The target was an ABM domain-containing protein from a Candidatus Dormibacteraeota bacterium. The site considered here lay where a helical stretch met a neighbouring strand, and the binder was a helical minibinder of 69 residues.

Target sequence: MGMPEFARLSTFDVAPDRTDDAVAFFNRTDLRDVAEAGGFRRGFWLLDRATGKGAELVIFESKTALDSAEGEEADARSHAAEAGVKLSAEQFYEVVAEGRPSGEPTPAR

Starting binder: SLEEEIQSMLESLQEEAEERGDKGLMVNVEDLSSLLENAIEQGSNQDMQLSSIYKQAMAAAKKVAAEDQ

This is the structural model for those sequences.
Amino acid sequence: MGMPEFARLSTFDVAPDRTDDAVAFFNRTDLRDVAEAGGFRRGFWLLDRATGKGAELVIFESKTALDSAEGEEADARSHAAEAGVKLSAEQFYEVVAEGRPSGEPTPAR
Amino acid sequence: SLEEEIQSMLESLQEEAEERGDKGLMVNVEDLSSLLENAIEQGSNQDMQLSSIYKQAMAAAKKVAAEDQ
Repeated sequence: MGMPEFARLSTFDVAPDRTDDAVAFFNRTDLRDVAEAGGFRRGFWLLDRATGKGAELVIFESKTALDSAEGEEADARSHAAEAGVKLSAEQFYEVVAEGRPSGEPTPAR
Repeated sequence: SLEEEIQSMLESLQEEAEERGDKGLMVNVEDLSSLLENAIEQGSNQDMQLSSIYKQAMAAAKKVAAEDQ
């Protein structure tokens, strides 16, 4: 029986006039560091440009893999404020179900 | 305890930010302090939250140390 995938959900706020800087930061720096971390499976960076509110969801192959990868997020965090991104919350979850266009969820393990 | 280590590190970083007038570091310390309070109150997967906060505080401390070279 395999280990369940594990996720971090982070919420953030972006200053109203900094959304382009924030998006560039996500695509250039944050995504690259997360994707190079061992055990990375998938991630989503979400932003409502009208309000500056957003979320990041990153999913790793296991709780241990996500814990090991948090160092890469720590480095990105030190640059997030420079891009106008203010972290407001983070929570950690086991991935228990996932949906696909064919209508059947991907089984959690 | 890891919580006590994080608290001590954040207090030192706050003093450093105030001494330097480093507003970016002050924002980082405020955010990490808020995350720590939430981790203490919620309990679920607290080990992951504390580990994440510790690593973020450590990255901030390394950045400050590099600026002192």

All structures and changes in binding were computed, and none was checked by experiment. Each round made replacements in the incumbent, the best binder so far. The first incumbent, the starting design, could not be placed reliably on the target.

Round 1 made G24->Y in the binder's second helix, and the complex was predicted to be less stable. Tyrosine offered an aromatic ring where glycine had no side chain, but the binder still found no definite position, so no contact could account for the loss.

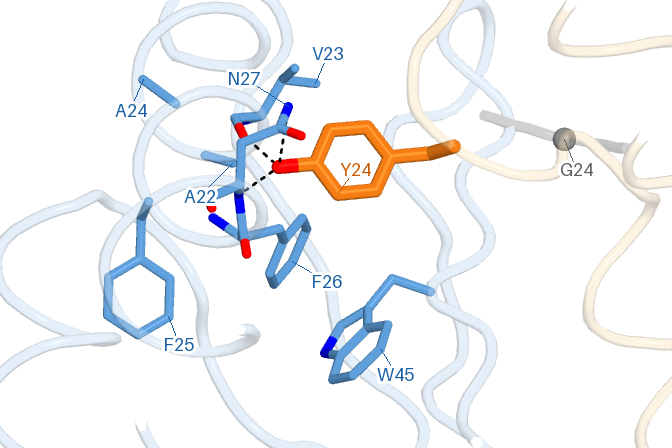
G24->Y with target A22 to N27 and W45, the old binder laid onto the new pose; the old residue is gray, the new one orange and the target's residues blue. In every panel, a dashed line is a polar contact in that particular model; the description keeps to bonds found in a majority of the models.

In round 2, N28->S/M48->D/Q49->K reduced predicted affinity. It shortened a polar side chain in the second helix and put two charges in the third, one in place of a hydrophobic methionine. The binding geometry remained uncertain.

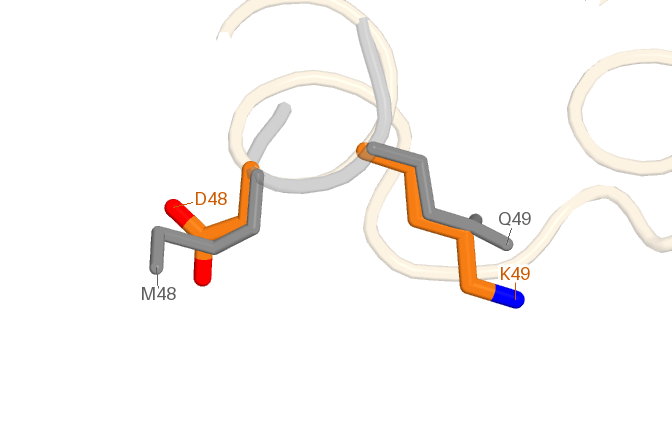
M48->D/Q49->K, with the old binder laid onto the new pose and no target residue near enough to draw.

Round 3 evaluated M48->V/Q49->V/A59->E/K63->Q, which was expected to bind more weakly than the incumbent. These replacements gave the third helix two branched hydrophobic residues and a more negative charge, without yielding a trustworthy complex.

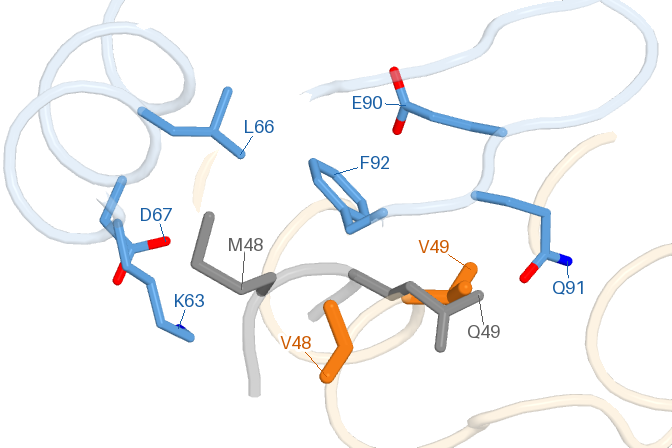
M48->V/Q49->V with target K63, L66, D67 and E90 to F92.

The round 4 variant, N28->L, also bound more weakly in the calculations. Leucine is similar in size to asparagine but nonpolar, and this exchange alone did not settle the binder on the target.

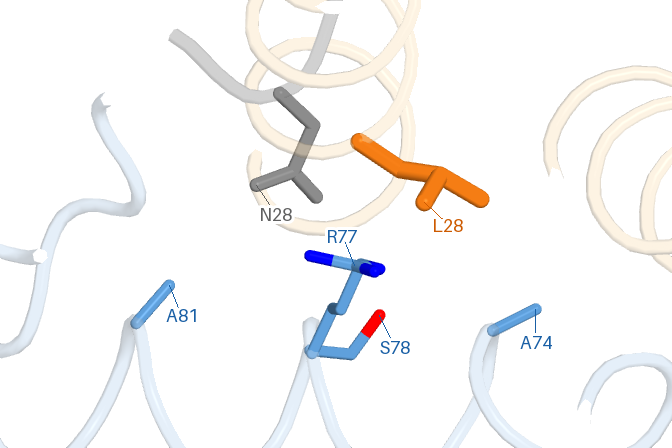
N28->L with target A74, R77, S78 and A81.

Predicted binding with D47->Q worsened in round 5. A negative charge was removed near the start of the third helix, but there were no dependable contacts to explain the result.

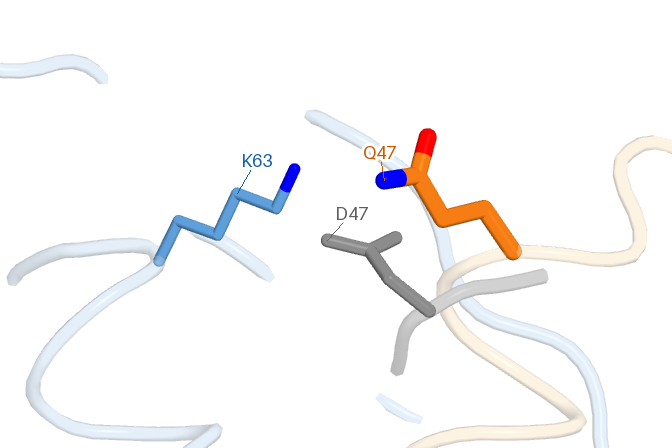
D47->Q with target K63.

Following V27->Q/M48->W/Q56->Y in round 6, the modelled complex was less stable. Aromatic rings can bury much surface when they meet a matching hollow, yet adding two to the third helix, along with a glutamine in the second, left the placement unresolved.

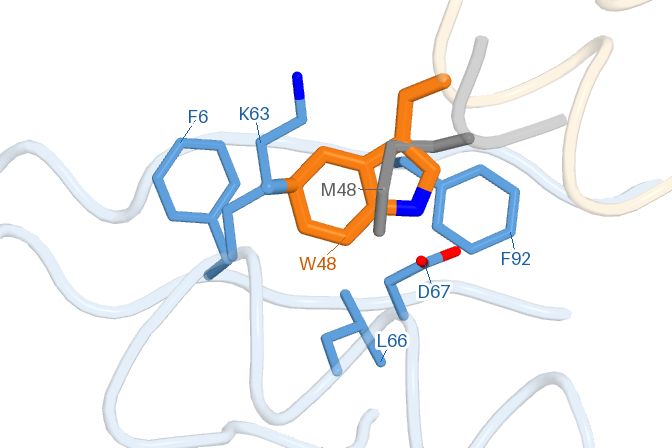
M48->W with target F6, K63, L66, D67 and F92.

In round 7, Q42->I/D47->N/K55->Q/A59->T lowered computed affinity. It neutralized two charges and introduced two beta-branched residues, which tend to suit helices poorly. Without a credible complex, the cause stayed unknown.

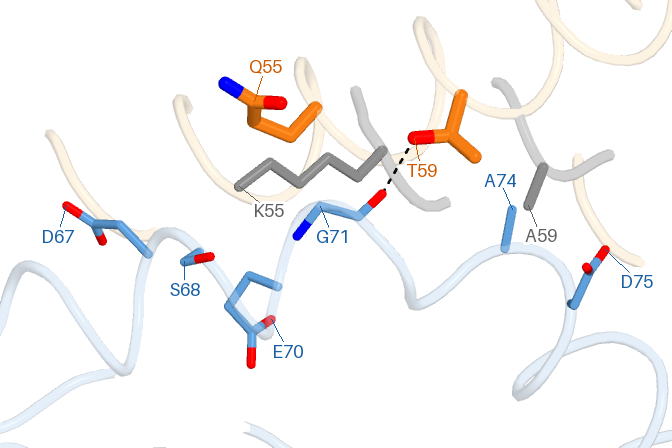
K55->Q/A59->T with target D67, S68, E70, G71, A74 and D75.

Round 8 tested S51->L/K55->V/Q56->T/K63->R, and this binder was predicted to be weaker than the incumbent. The third helix became more hydrophobic, but no clear interface emerged.

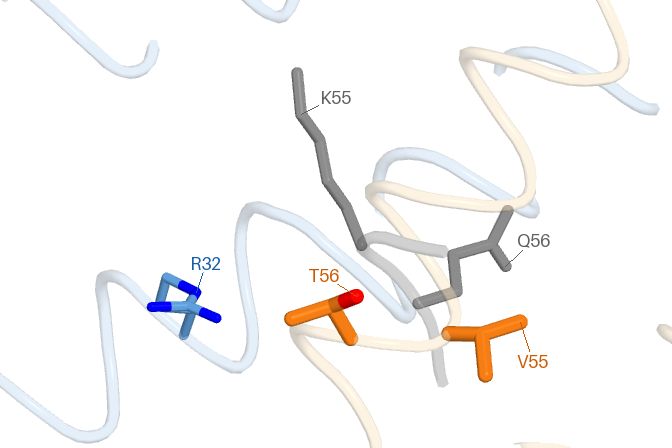
K55->V/Q56->T with target R32, the old binder laid onto the new pose.

The D47->E/Q56->E/A59->R variant of round 9 was likewise expected to bind more weakly. Its long, charged side chains could in principle form salt bridges, but the model supported no particular pairing.

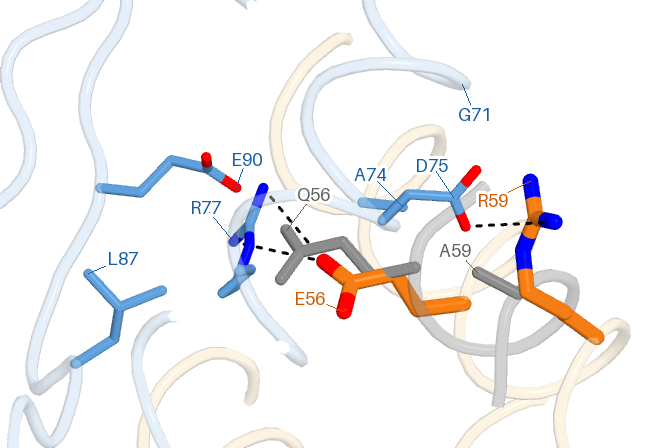
Q56->E/A59->R with target G71, A74, D75, R77, L87 and E90.

Predicted binding with N28->F roughly held in round 10. The binder now had a discernible position, with its new ring resting against target S78. That contact brought no clear advantage, so the replacement was not kept.

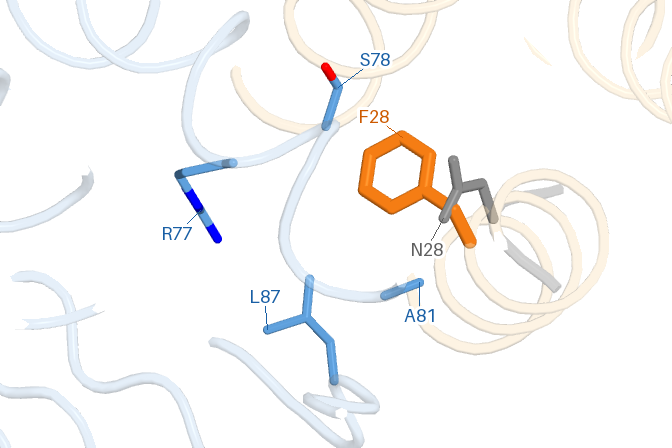
N28->F with target R77, S78, A81 and L87.

Following L35->G/D47->E/K55->S/A59->S in round 11, the computed complex was less stable. Two long side chains were cut back, and glycine may have loosened the second helix, though no reliable geometry was available to test that idea. The starting design remained the incumbent.

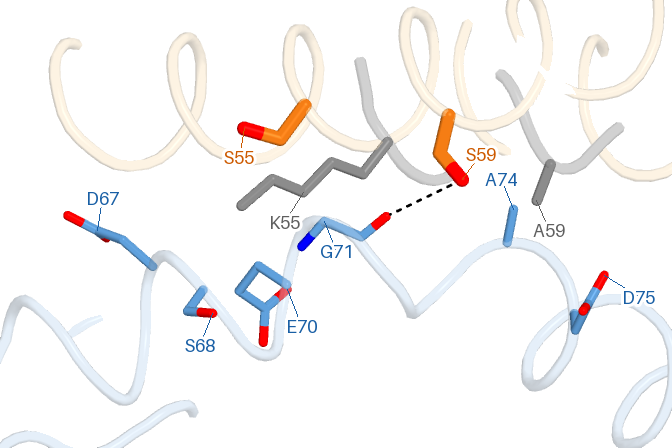
K55->S/A59->S with target D67, S68, E70, G71, A74 and D75.

In round 12, S8->E/G24->Y/N28->L/A59->L enhanced predicted affinity and became the incumbent. The binder now took a defined position. Its Y24 lay against target A81 and E82, L28 grazed target S78, and L59 rested on target A74 and D75, while E8 made no lasting contact.

The second and third helices thus both presented larger, largely nonpolar side chains to the target's helical stretch, where small residues plausibly left room for them. G24->Y and N28->L had each been unfavourable alone, so any benefit from them depended on the accompanying replacements. This round could not apportion the credit.

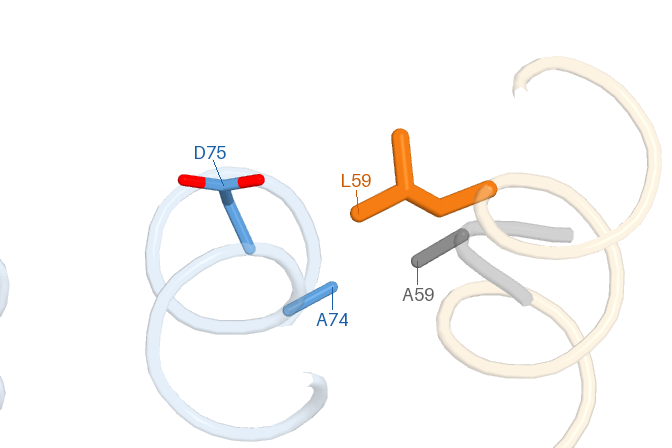
A59->L with target A74 and D75.

Round 13 evaluated Q49->V, which was predicted to bind more strongly than the incumbent and was carried forward. The binder's glutamine had hydrogen-bonded to the backbone of target E90 and touched target F92. Valine gave up that bond and packed against target Q91 and F92. Nearby, binder Q46 gained a hydrogen bond to target Q91, while binder N45 lost its contacts with target F6 and F92.

A compact nonpolar group probably suited the aromatic ring of target F92 better than a flexible amide did. The same valine had been part of the unfavourable set in round 3, a reminder that a group's outcome need not describe each member.

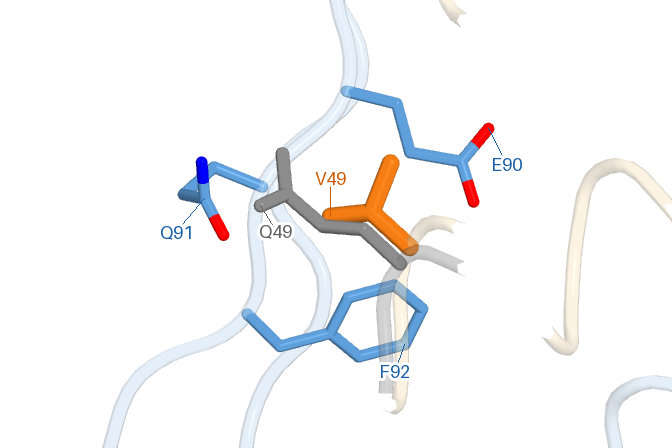
Q49->V with target E90, Q91 and F92.

The L59->A variant of round 14 was predicted to bind far more weakly and was discarded. Binder L59 had packed against target A74 and D75, whereas alanine only brushed target G71 and A74. Binder K63 also lost its hydrogen bond to target S78, and new contacts from binder Q56 to target E73 and R77 did not compensate.

This reversal isolated one replacement from round 12 and showed that the leucine mattered greatly in this background. Its length probably let it cover a shallow patch that a methyl group could hardly reach.

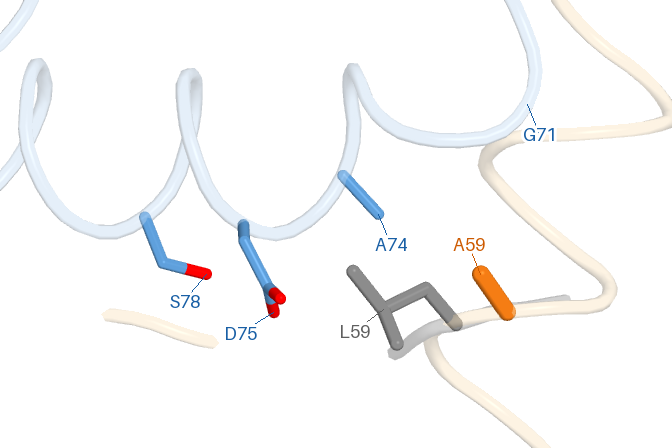
L59->A with target G71, A74, D75 and S78.

Computed binding with Q14->R/Y24->K/D31->Q/L59->A worsened sharply in round 15, and the incumbent stayed. The binder no longer held a definite position. In the incumbent, Y24 and L59 had both leaned on the target's helical stretch, D31 had formed a salt bridge with target K86 and a hydrogen bond to the backbone of target L87, and Q14 had made no persistent contact. Since L59->A was very costly alone, the other replacements could not be judged individually.

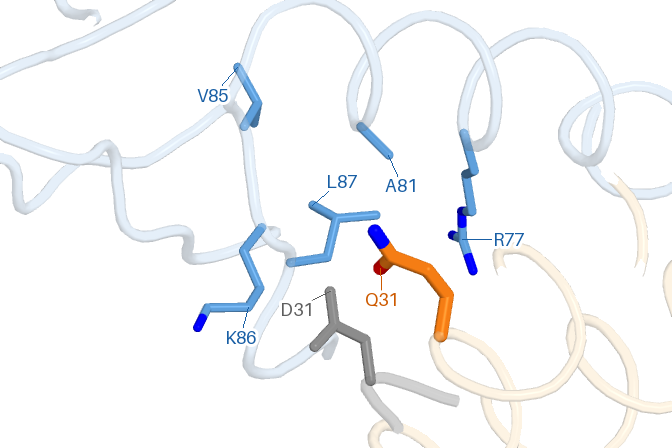
D31->Q with target R77, A81 and V85 to L87.

Following V27->G/D31->Q/S44->Q in round 16, the complex was predicted to be more stable, and the variant became the incumbent. Binder V27 had packed against target A81, whereas glycine only skimmed target R77 and S78. Binder Q31 gave up the aspartate's salt bridge with target K86 but hydrogen-bonded to the backbone of both target V85 and L87. An amide can donate as well as accept hydrogen bonds, which suits an exposed strand edge. Position 44, in a binder loop, had no steady contact before or after.

The binder also shifted. Its K23 gained a salt bridge with target E82, Y24 moved from target A81 onto S78 and H79, and M48 lost contact with target L66 and D67. Removing the valine may have allowed this movement, but no replacement was tested separately.

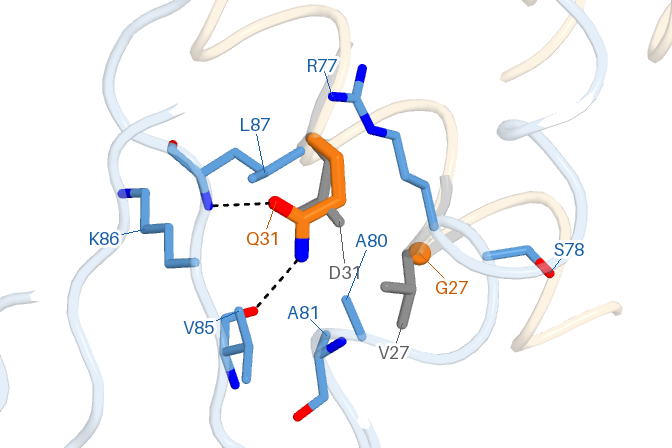
V27->G/D31->Q with target R77, S78, A80, A81 and V85 to L87, the old binder laid onto the new pose.

The round 16 design was the best overall, with a confidently modelled interface and far stronger predicted binding than the start. It carried S8->E/G24->Y/V27->G/N28->L/D31->Q/S44->Q/Q49->V/A59->L.

Final binder: SLEEEIQEMLESLQEEAEERGDKYLMGLVEQLSSLLENAIEQGQNQDMVLSSIYKQAMLAAKKVAAEDQ

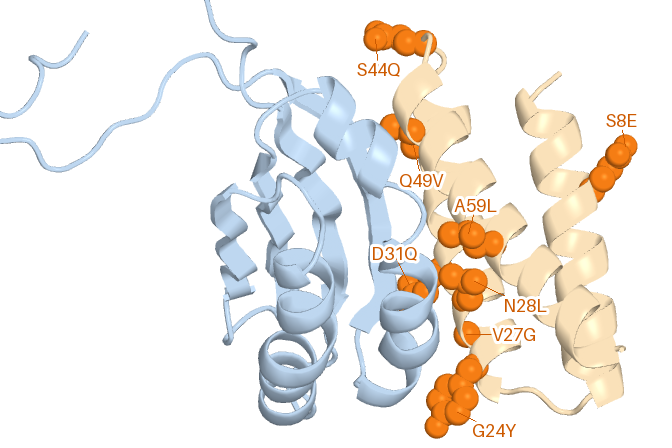
The final complex, with the target pale blue, the binder pale orange and the side chains that differ from the start as orange spheres.

The predictions favoured a binder that gripped both the target's helical stretch and its strand. The best-supported choices, each tested singly, were leucine at binder position 59, finally resting on target G71, and valine at 49, against target Q91 and F92. Less directly, the models favoured tyrosine at 24 and leucine at 28 around target S78, with hydrophobic binder L35 along target L87 to E90 and binder M48 against target F6 and F92.

Polar contacts completed the modelled interface. Binder Q31 and S34 bonded to the strand backbone, binder K23 paired with target E82, and binder S52, K55 and Q56 formed hydrogen bonds among target D67, E70, E73, R77 and E90. The clearest thing to avoid was shrinking binder position 59 to alanine. The predictions also gave no support to relying on a lone bulky residue at 24 or 28, which appeared in an improved design only in combination with leucine at 59.